The starting design is a 113-residue nanobody against the UPF0125 protein C7S18_01770 from Ahniella. All structures and binding changes described here are computed predictions, not experimental observations. Residues are numbered sequentially along each chain, without an antibody numbering scheme.

Target sequence: MLSVQIVYALPDRVWQQTLVVPEGSVLADAVQASNMLEACPETGDWATRVGIHGRRVAPETKLRDQDRIEIYRPLLIDPKDARRQRASRLRHKRA

Starting design: EVQLVESGGGVVQPGGSLRLSCVASRIDFSRSDFAWYRQTPGNQRDWLATIGSRGETLYADSVKGRFTVSRDNAKNTVYLQMNSLRPEDTALYYCRDYRTGYWGQGTLVTVSS

Here is the predicted structure of the unmutated complex.
Amino acid sequence: MLSVQIVYALPDRVWQQTLVVPEGSVLADAVQASNMLEACPETGDWATRVGIHGRRVAPETKLRDQDRIEIYRPLLIDPKDARRQRASRLRHKRA
Amino acid sequence: EVQLVESGGGVVQPGGSLRLSCVASRIDFSRSDFAWYRQTPGNQRDWLATIGSRGETLYADSVKGRFTVSRDNAKNTVYLQMNSLRPEDTALYYCRDYRTGYWGQGTLVTVSS
Repeated sequence: MLSVQIVYALPDRVWQQTLVVPEGSVLADAVQASNMLEACPETGDWATRVGIHGRRVAPETKLRDQDRIEIYRPLLIDPKDARRQRASRLRHKRA
Repeated sequence: EVQLVESGGGVVQPGGSLRLSCVASRIDFSRSDFAWYRQTPGNQRDWLATIGSRGETLYADSVKGRFTVSRDNAKNTVYLQMNSLRPEDTALYYCRDYRTGYWGQGTLVTVSS
């Protein structure tokens, strides 16, 4: 069994979870076993925006014990344009 | 309930081509990422390709240049175009929905002379 952490920095909060997965598990398996999709329902196409220890990787990357899985936010538009498109109260920050 | 139905498998000669389809139902297809896998008897499933909801693709080194994954959101269908097939590509091919974790039942591809 491997102990891994998933971290997802959202615009107004950081979601994270530590979980245990079988040896031989890949990154996608850990995300599926986690509560991320329930806790962060706005997360669409996450499987192409993942990393381990700060490096972008494929979602089928095999996990090692103590891996820190990082989910990145979708590519945002130019920061200057983003301030004109600031959305709901869940996004109170300026882009 | 989520259903994934693969089709398009069959018997083909080496060097041939096949296109597999995976039709999804009762799912938010436009927001889902999908992957293709294959499995030979006695082995674990091998990942082949992933396609994101915005169309970004990733491939395993073993199939780069020969296989192409695509999607048609209007038909709730993911495709795997397989070219230059080899006997070692013989396997049961599965699609997987990353939103739910569900697998299809698979479609058999046999590459034999």

The nanobody sits mainly on target loops. Its CDR1 residue Asp33 and CDR2 residues Arg54, Glu56 and Leu58 meet target Asp45, Ala47, Thr48 and Ala58, while framework Tyr37 and Trp47 lie against target Glu60. In CDR3, Tyr98 reaches target Ala28, Trp46, Ala47 and Glu60, and Arg96 and Gly101 engage the target's helical Asp29 and Gln32. Each candidate is made from, and compared with, the best design so far, called the reference.

## Candidate 1: S53G

S53G in CDR2 is predicted to stabilize the complex. Serine and glycine both only graze target Asp45, but binder Arg31 gains a hydrogen bond to the backbone of target Pro41. Glycine's flexibility may let the neighbouring loops settle differently. The edit is kept.

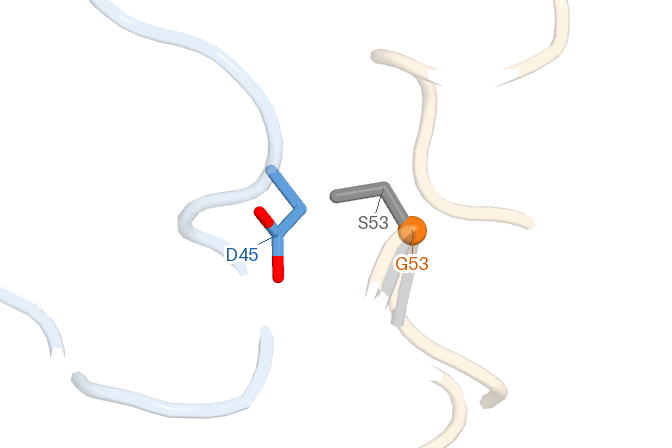
S53G near target Asp45, with the old binder laid onto the new pose, the old side chain gray, the new one orange and target residues blue. The close-ups each come from a single predicted structure, whose polar contacts are dashed; the discussion ignores those that don't recur across predictions.

## Candidate 2: G101D

G101D in CDR3 gives a predicted gain. Glycine hydrogen-bonds to target Gln32 through its backbone, whereas aspartate packs against that residue, suggesting that a side chain is useful here. This candidate becomes the reference.

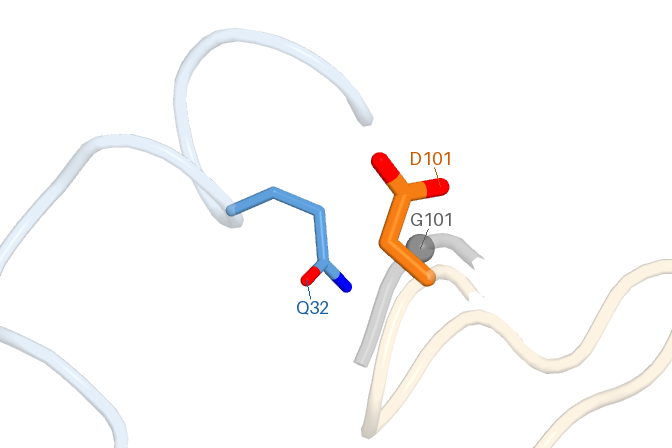
G101D beside target Gln32.

## Candidate 3: L58P and R96K

With L58P in CDR2 and R96K in CDR3, the nanobody is predicted to bind far worse. In the reference, Leu58 rests on target Thr48 and Ala58, and Arg96 forms a salt bridge with target Asp29. The candidate cannot be placed reliably. Proline may distort the backbone and lysine has less reach than arginine, but the effects cannot be separated. Both edits are dropped.

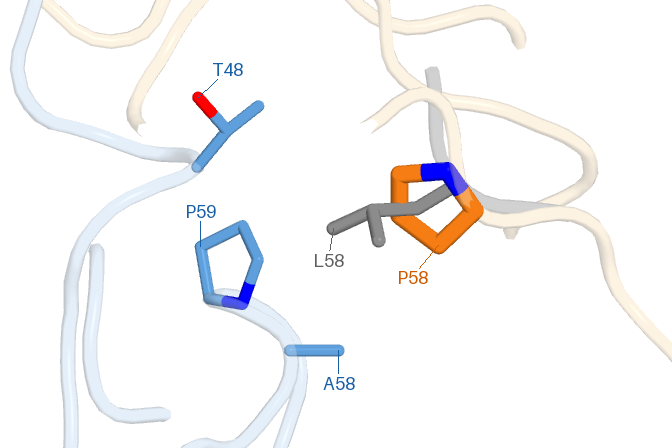
L58P laid onto the reference pose, with target Thr48, Ala58 and Pro59.

## Candidate 4: E56D and D101R

E56D in CDR2 and D101R in CDR3 bring a large predicted gain. Binder Asp56 retains the hydrogen bond and packing with target Thr48 but gives up the salt bridge to target Arg56. Binder Arg101 still lies against target Gln32 and takes over from Arg96 as the partner of target Asp29. Elsewhere, Tyr98 gains packing on target Trp46, while Arg31 and Arg54 lose hydrogen bonds to target Pro41 and Asp45, respectively.

A positive charge plausibly suits the area around target Asp29, although neither edit is tested alone. Both are carried forward.

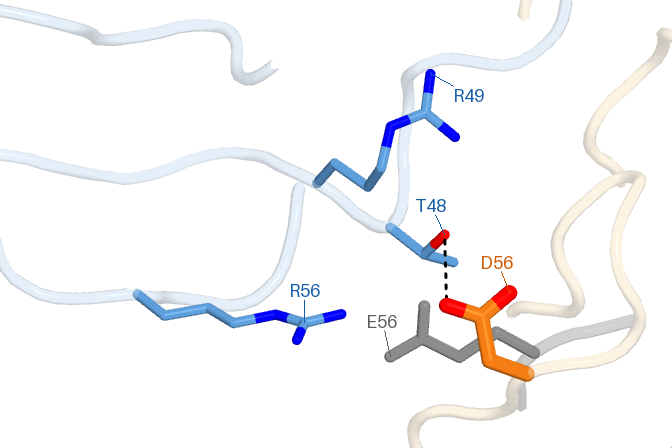
E56D with target Thr48, Arg49 and Arg56.

## Candidate 5: D28T

D28T in CDR1 is predicted to destabilize the complex markedly. Neither residue makes lasting contact with the target. Binder Arg96 gains a hydrogen bond to target Gln32, and Arg99 loses one to the backbone of target Thr43, but these shifts do not explain so large an effect. Asp28 stays.

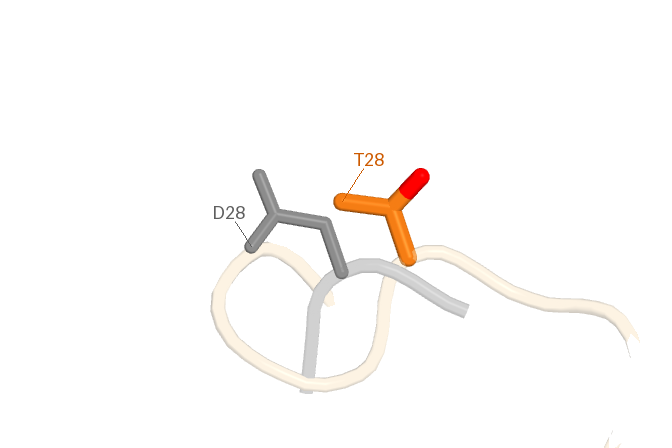
D28T, with no target residue close enough to be drawn.

## Candidate 6: R54N

R54N in CDR2 results in a predicted loss. Arginine packs on target Pro74, though close to the like charge of target Arg49. Asparagine instead hydrogen-bonds to target Asp45 through its own backbone. Binder Arg31 and Arg99 also lose hydrogen bonds to the backbone of target Asp45 and Thr43, respectively, so the cost may arise along that loop. The reference is unchanged.

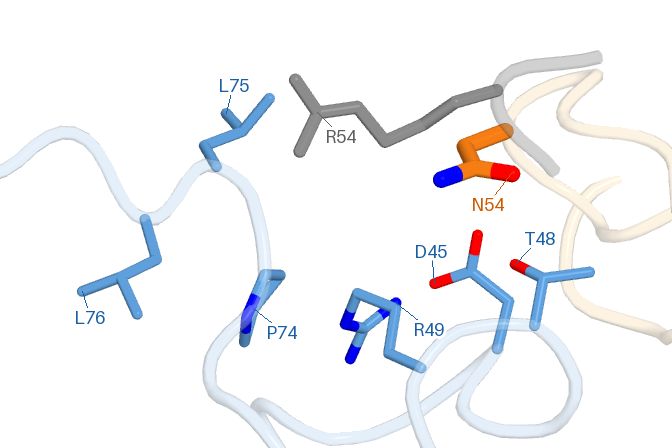
R54N with target Asp45, Thr48, Arg49 and Pro74 to Leu76.

## Candidate 7: R96G

The R96G candidate, edited in CDR3, is predicted to bind better. By now Arg96 has no stable partner on the target, and glycine makes no contact either. Binder Thr50 gains packing on target Pro59, while Arg99 loses its hydrogen bond to target Thr43. Removing a bulky, unpaired side chain may let the surfaces fit more closely. The edit joins the reference.

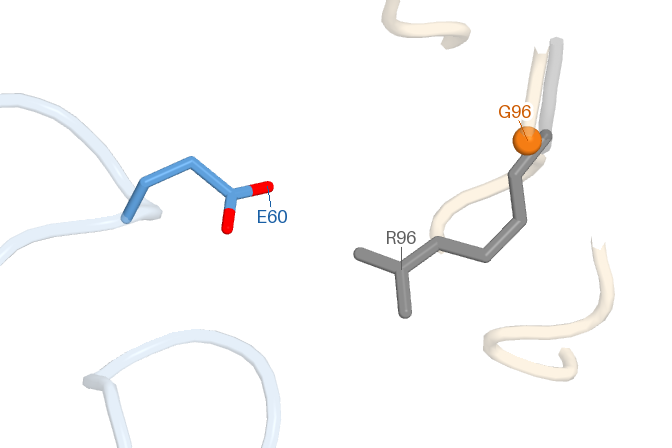
R96G near target Glu60.

## Candidate 8: G52N and R99M

A large predicted loss follows G52N in CDR2 and R99M in CDR3. In the reference, Gly52 brushes target Asp45 and Thr48, and Arg99 lies against target Leu37. No dependable binding mode emerges for the candidate. Asparagine may crowd the target loop, or methionine may be a poor substitute for arginine. Neither edit is retained.

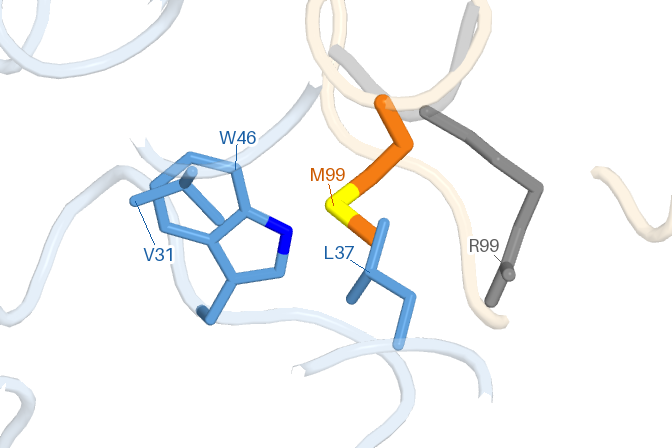
R99M laid onto the reference pose, with target Val31, Leu37 and Trp46.

## Candidate 9: D33N

D33N in CDR1 is predicted to destabilize the complex. Aspartate accepts hydrogen bonds from the backbone of target Trp46 and Ala47, despite lying near the like charge of target Asp45. Asparagine keeps the packing on target Asp45 and Ala47 but bonds to the backbone of target Gly44 instead, and binder Arg31 loses its hold on target Glu42, Gly44 and Asp45.

New contacts from binder Thr50 to target Ala47 and from Arg99 to target Gln32 do not compensate. The carboxylate's backbone bonds appear to outweigh the repulsion, and Asp33 stays.

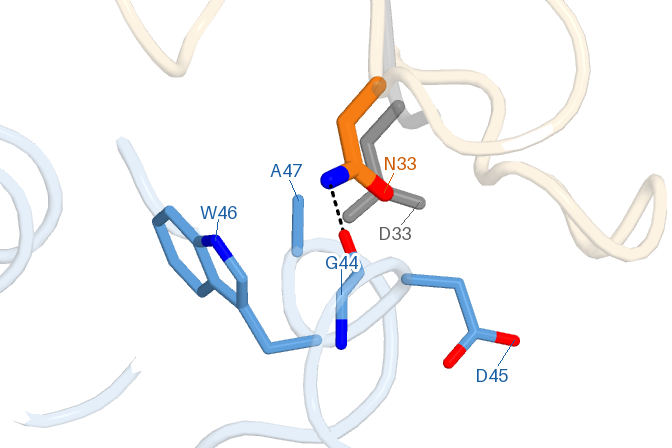
D33N with target Gly44, Asp45, Trp46 and Ala47.

## Candidate 10: R99L

With R99L in CDR3, the design is predicted to bind much worse. Arginine packs on target Leu37, which might seem to suit leucine, yet the candidate's position on the target becomes uncertain. Arginine's length or charge may matter, though that contact does not show which. The edit is discarded.

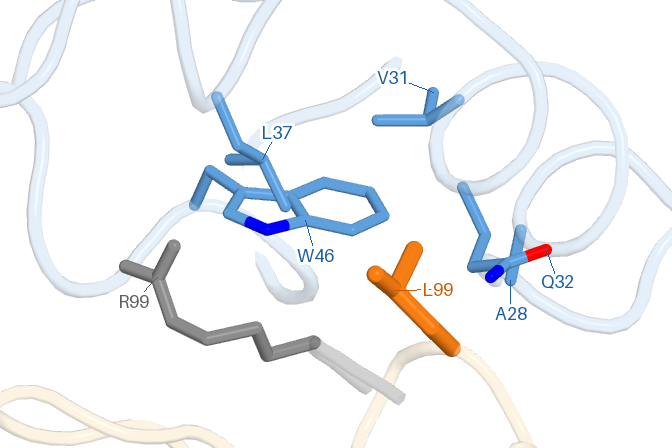
R99L laid onto the reference pose, with target Ala28, Val31, Gln32, Leu37 and Trp46.

## Candidate 11: R31D

R31D in CDR1 produces a large predicted loss. Arg31 hydrogen-bonds to the backbone of target Glu42, packs on target Gly44 and pairs backbone to backbone with target Asp45. The candidate has no trustworthy docked structure, probably because a short, negative side chain suits this acidic loop poorly. Arg31 remains.

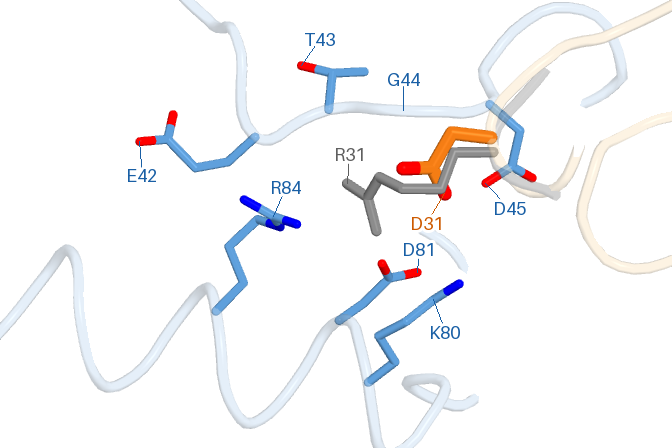
R31D laid onto the reference pose, with target Glu42 to Asp45, Lys80, Asp81 and Arg84.

## Candidate 12: Y98K and R101S

Together, Y98K and R101S in CDR3 are predicted to destabilize the complex strongly. Tyr98 packs among target Ala28, Trp46, Ala47, Pro59 and Glu60 and hydrogen-bonds to the last. Arg101 rests on target Ala28 and Gln32 and forms salt bridges with target Asp29 and Glu60. The candidate's placement is unreliable, and either replacement could be responsible. Both are set aside.

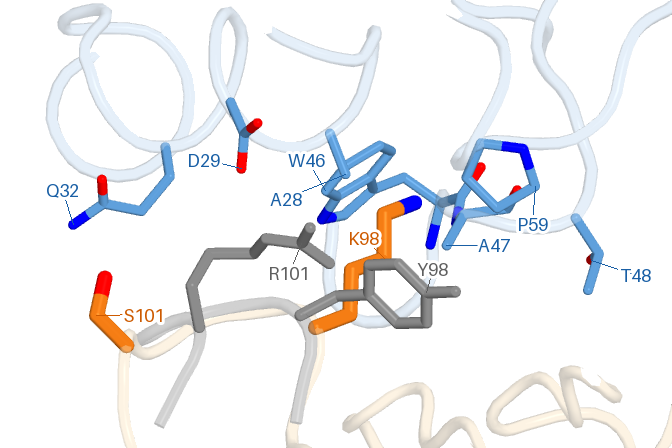
Y98K and R101S laid onto the reference pose, with target Ala28, Asp29, Gln32, Trp46 to Thr48 and Pro59.

## Candidate 13: R54S

R54S in CDR2 leaves predicted binding essentially unchanged. Serine gives up arginine's packing on target Asp45 and Pro74, avoids the like charge of target Arg49 and hydrogen-bonds to Asp45 through its backbone. Asparagine makes that same bond and fares worse, possibly because it also disturbs the contacts of binder Arg31. Arginine thus seems dispensable, but the reference keeps it.

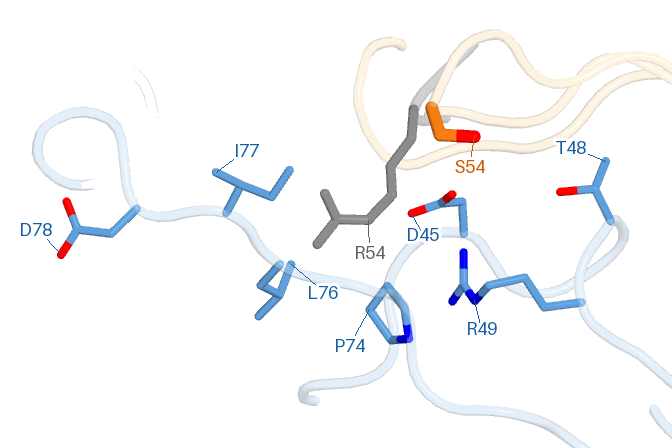
R54S with target Asp45, Thr48, Arg49, Pro74 and Leu76 to Asp78.

## Candidate 14: L58W

L58W in CDR2 carries a large predicted loss. Leucine sits against target Thr48, whereas the tryptophan candidate finds no convincing fit. The indole is probably too bulky for this spot, and Leu58 is retained.

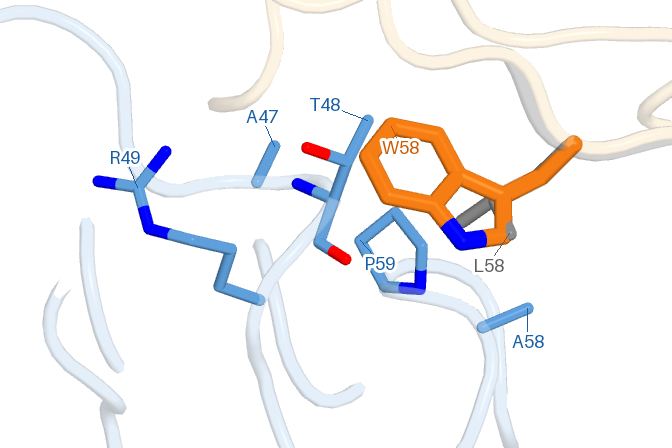
L58W laid onto the reference pose, with target Ala47 to Arg49, Ala58 and Pro59.

## Candidate 15: Y98S

Y98S in CDR3 is predicted to bind far worse. Serine keeps a hydroxyl but lacks the ring that packs among target Ala28, Trp46, Ala47 and Pro59 and extends toward target Glu60. The binding mode becomes uncertain, supporting Tyr98 as an anchor in its own right. The edit is dropped.

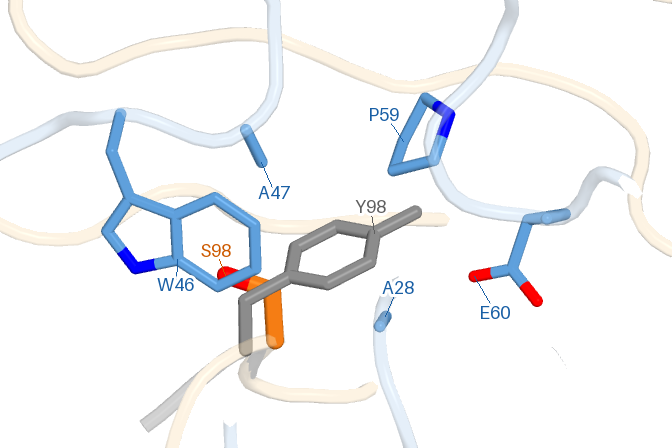
Y98S laid onto the reference pose, with target Ala28, Trp46, Ala47, Pro59 and Glu60.

## Candidate 16: I51Y

I51Y in CDR2 is predicted to destabilize the complex substantially. Isoleucine only skims target Thr48, so lost contact hardly explains why the candidate cannot be docked reliably. This position usually faces the nanobody core, where tyrosine could distort the loop's support. Ile51 stays.

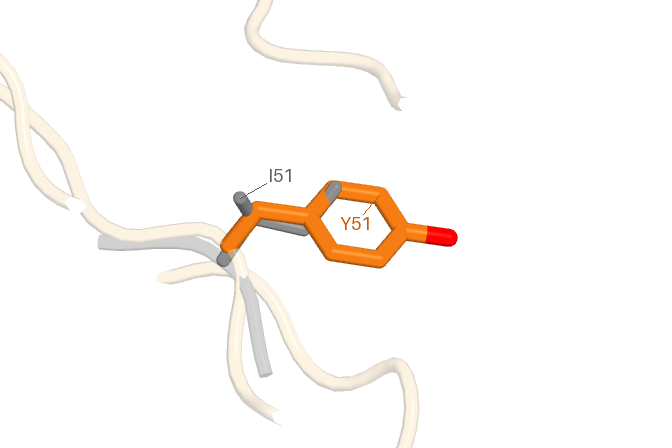
I51Y laid onto the reference pose, with no target residue close enough to be drawn.

## Candidate 17: D33H and Y98N

D33H in CDR1 and Y98N in CDR3 give a large predicted loss. They remove the carboxylate bonded to the backbone of target Trp46 and Ala47, and the ring packed against those same residues. No credible arrangement emerges. Single edits at each position are also unfavorable, so both may contribute, and neither is kept.

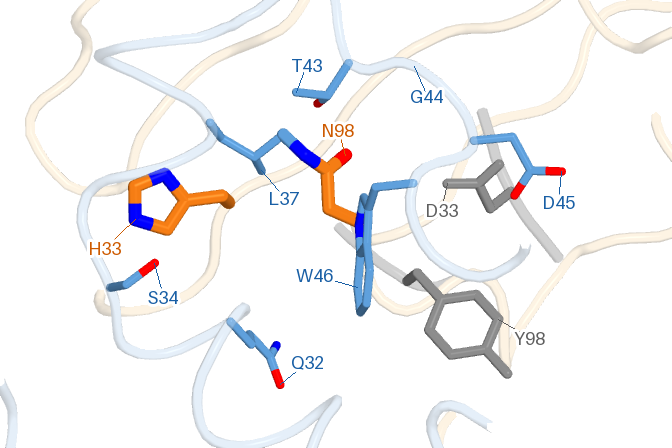
D33H and Y98N with target Gln32, Ser34, Leu37 and Thr43 to Trp46.

## What the target favors

The best design is candidate 7, which differs from the start by S53G, E56D, R96G and G101R. It is predicted to bind far better than the starting design, and its interface is modelled with confidence.

Final design: EVQLVESGGGVVQPGGSLRLSCVASRIDFSRSDFAWYRQTPGNQRDWLATIGGRGDTLYADSVKGRFTVSRDNAKNTVYLQMNSLRPEDTALYYCGDYRTRYWGQGTLVTVSS

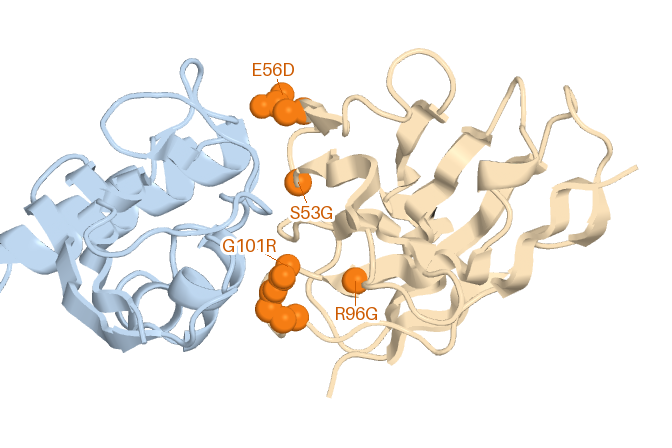
The final complex, with the target pale blue, the binder pale orange and side chains that differ from the start as orange spheres.

The predictions favor a binder that grips the backbone of the target loop from Glu42 to Ala47, using a long, positive side chain at position 31 and a carboxylate at 33. They also favor tyrosine at binder position 98, packed among target Ala28, Trp46, Ala47 and Pro59. Binder Arg101 pairs with target Asp29 and Glu60, though its contribution is not isolated, and Arg99 is preferred over leucine beside target Leu37. Binder Tyr37 and Trp47, both untested, complete the cover of target Glu60.

Glycine is favored at binder positions 53 and, with Arg101 present, 96. Position 54 tolerates serine better than asparagine. The predictions argue against an acid at binder position 31, neutralizing Asp33, shrinking Tyr98 or placing bulky aromatics at 51 or 58. They also favor keeping binder Asp28, even though it makes no steady contact with the target.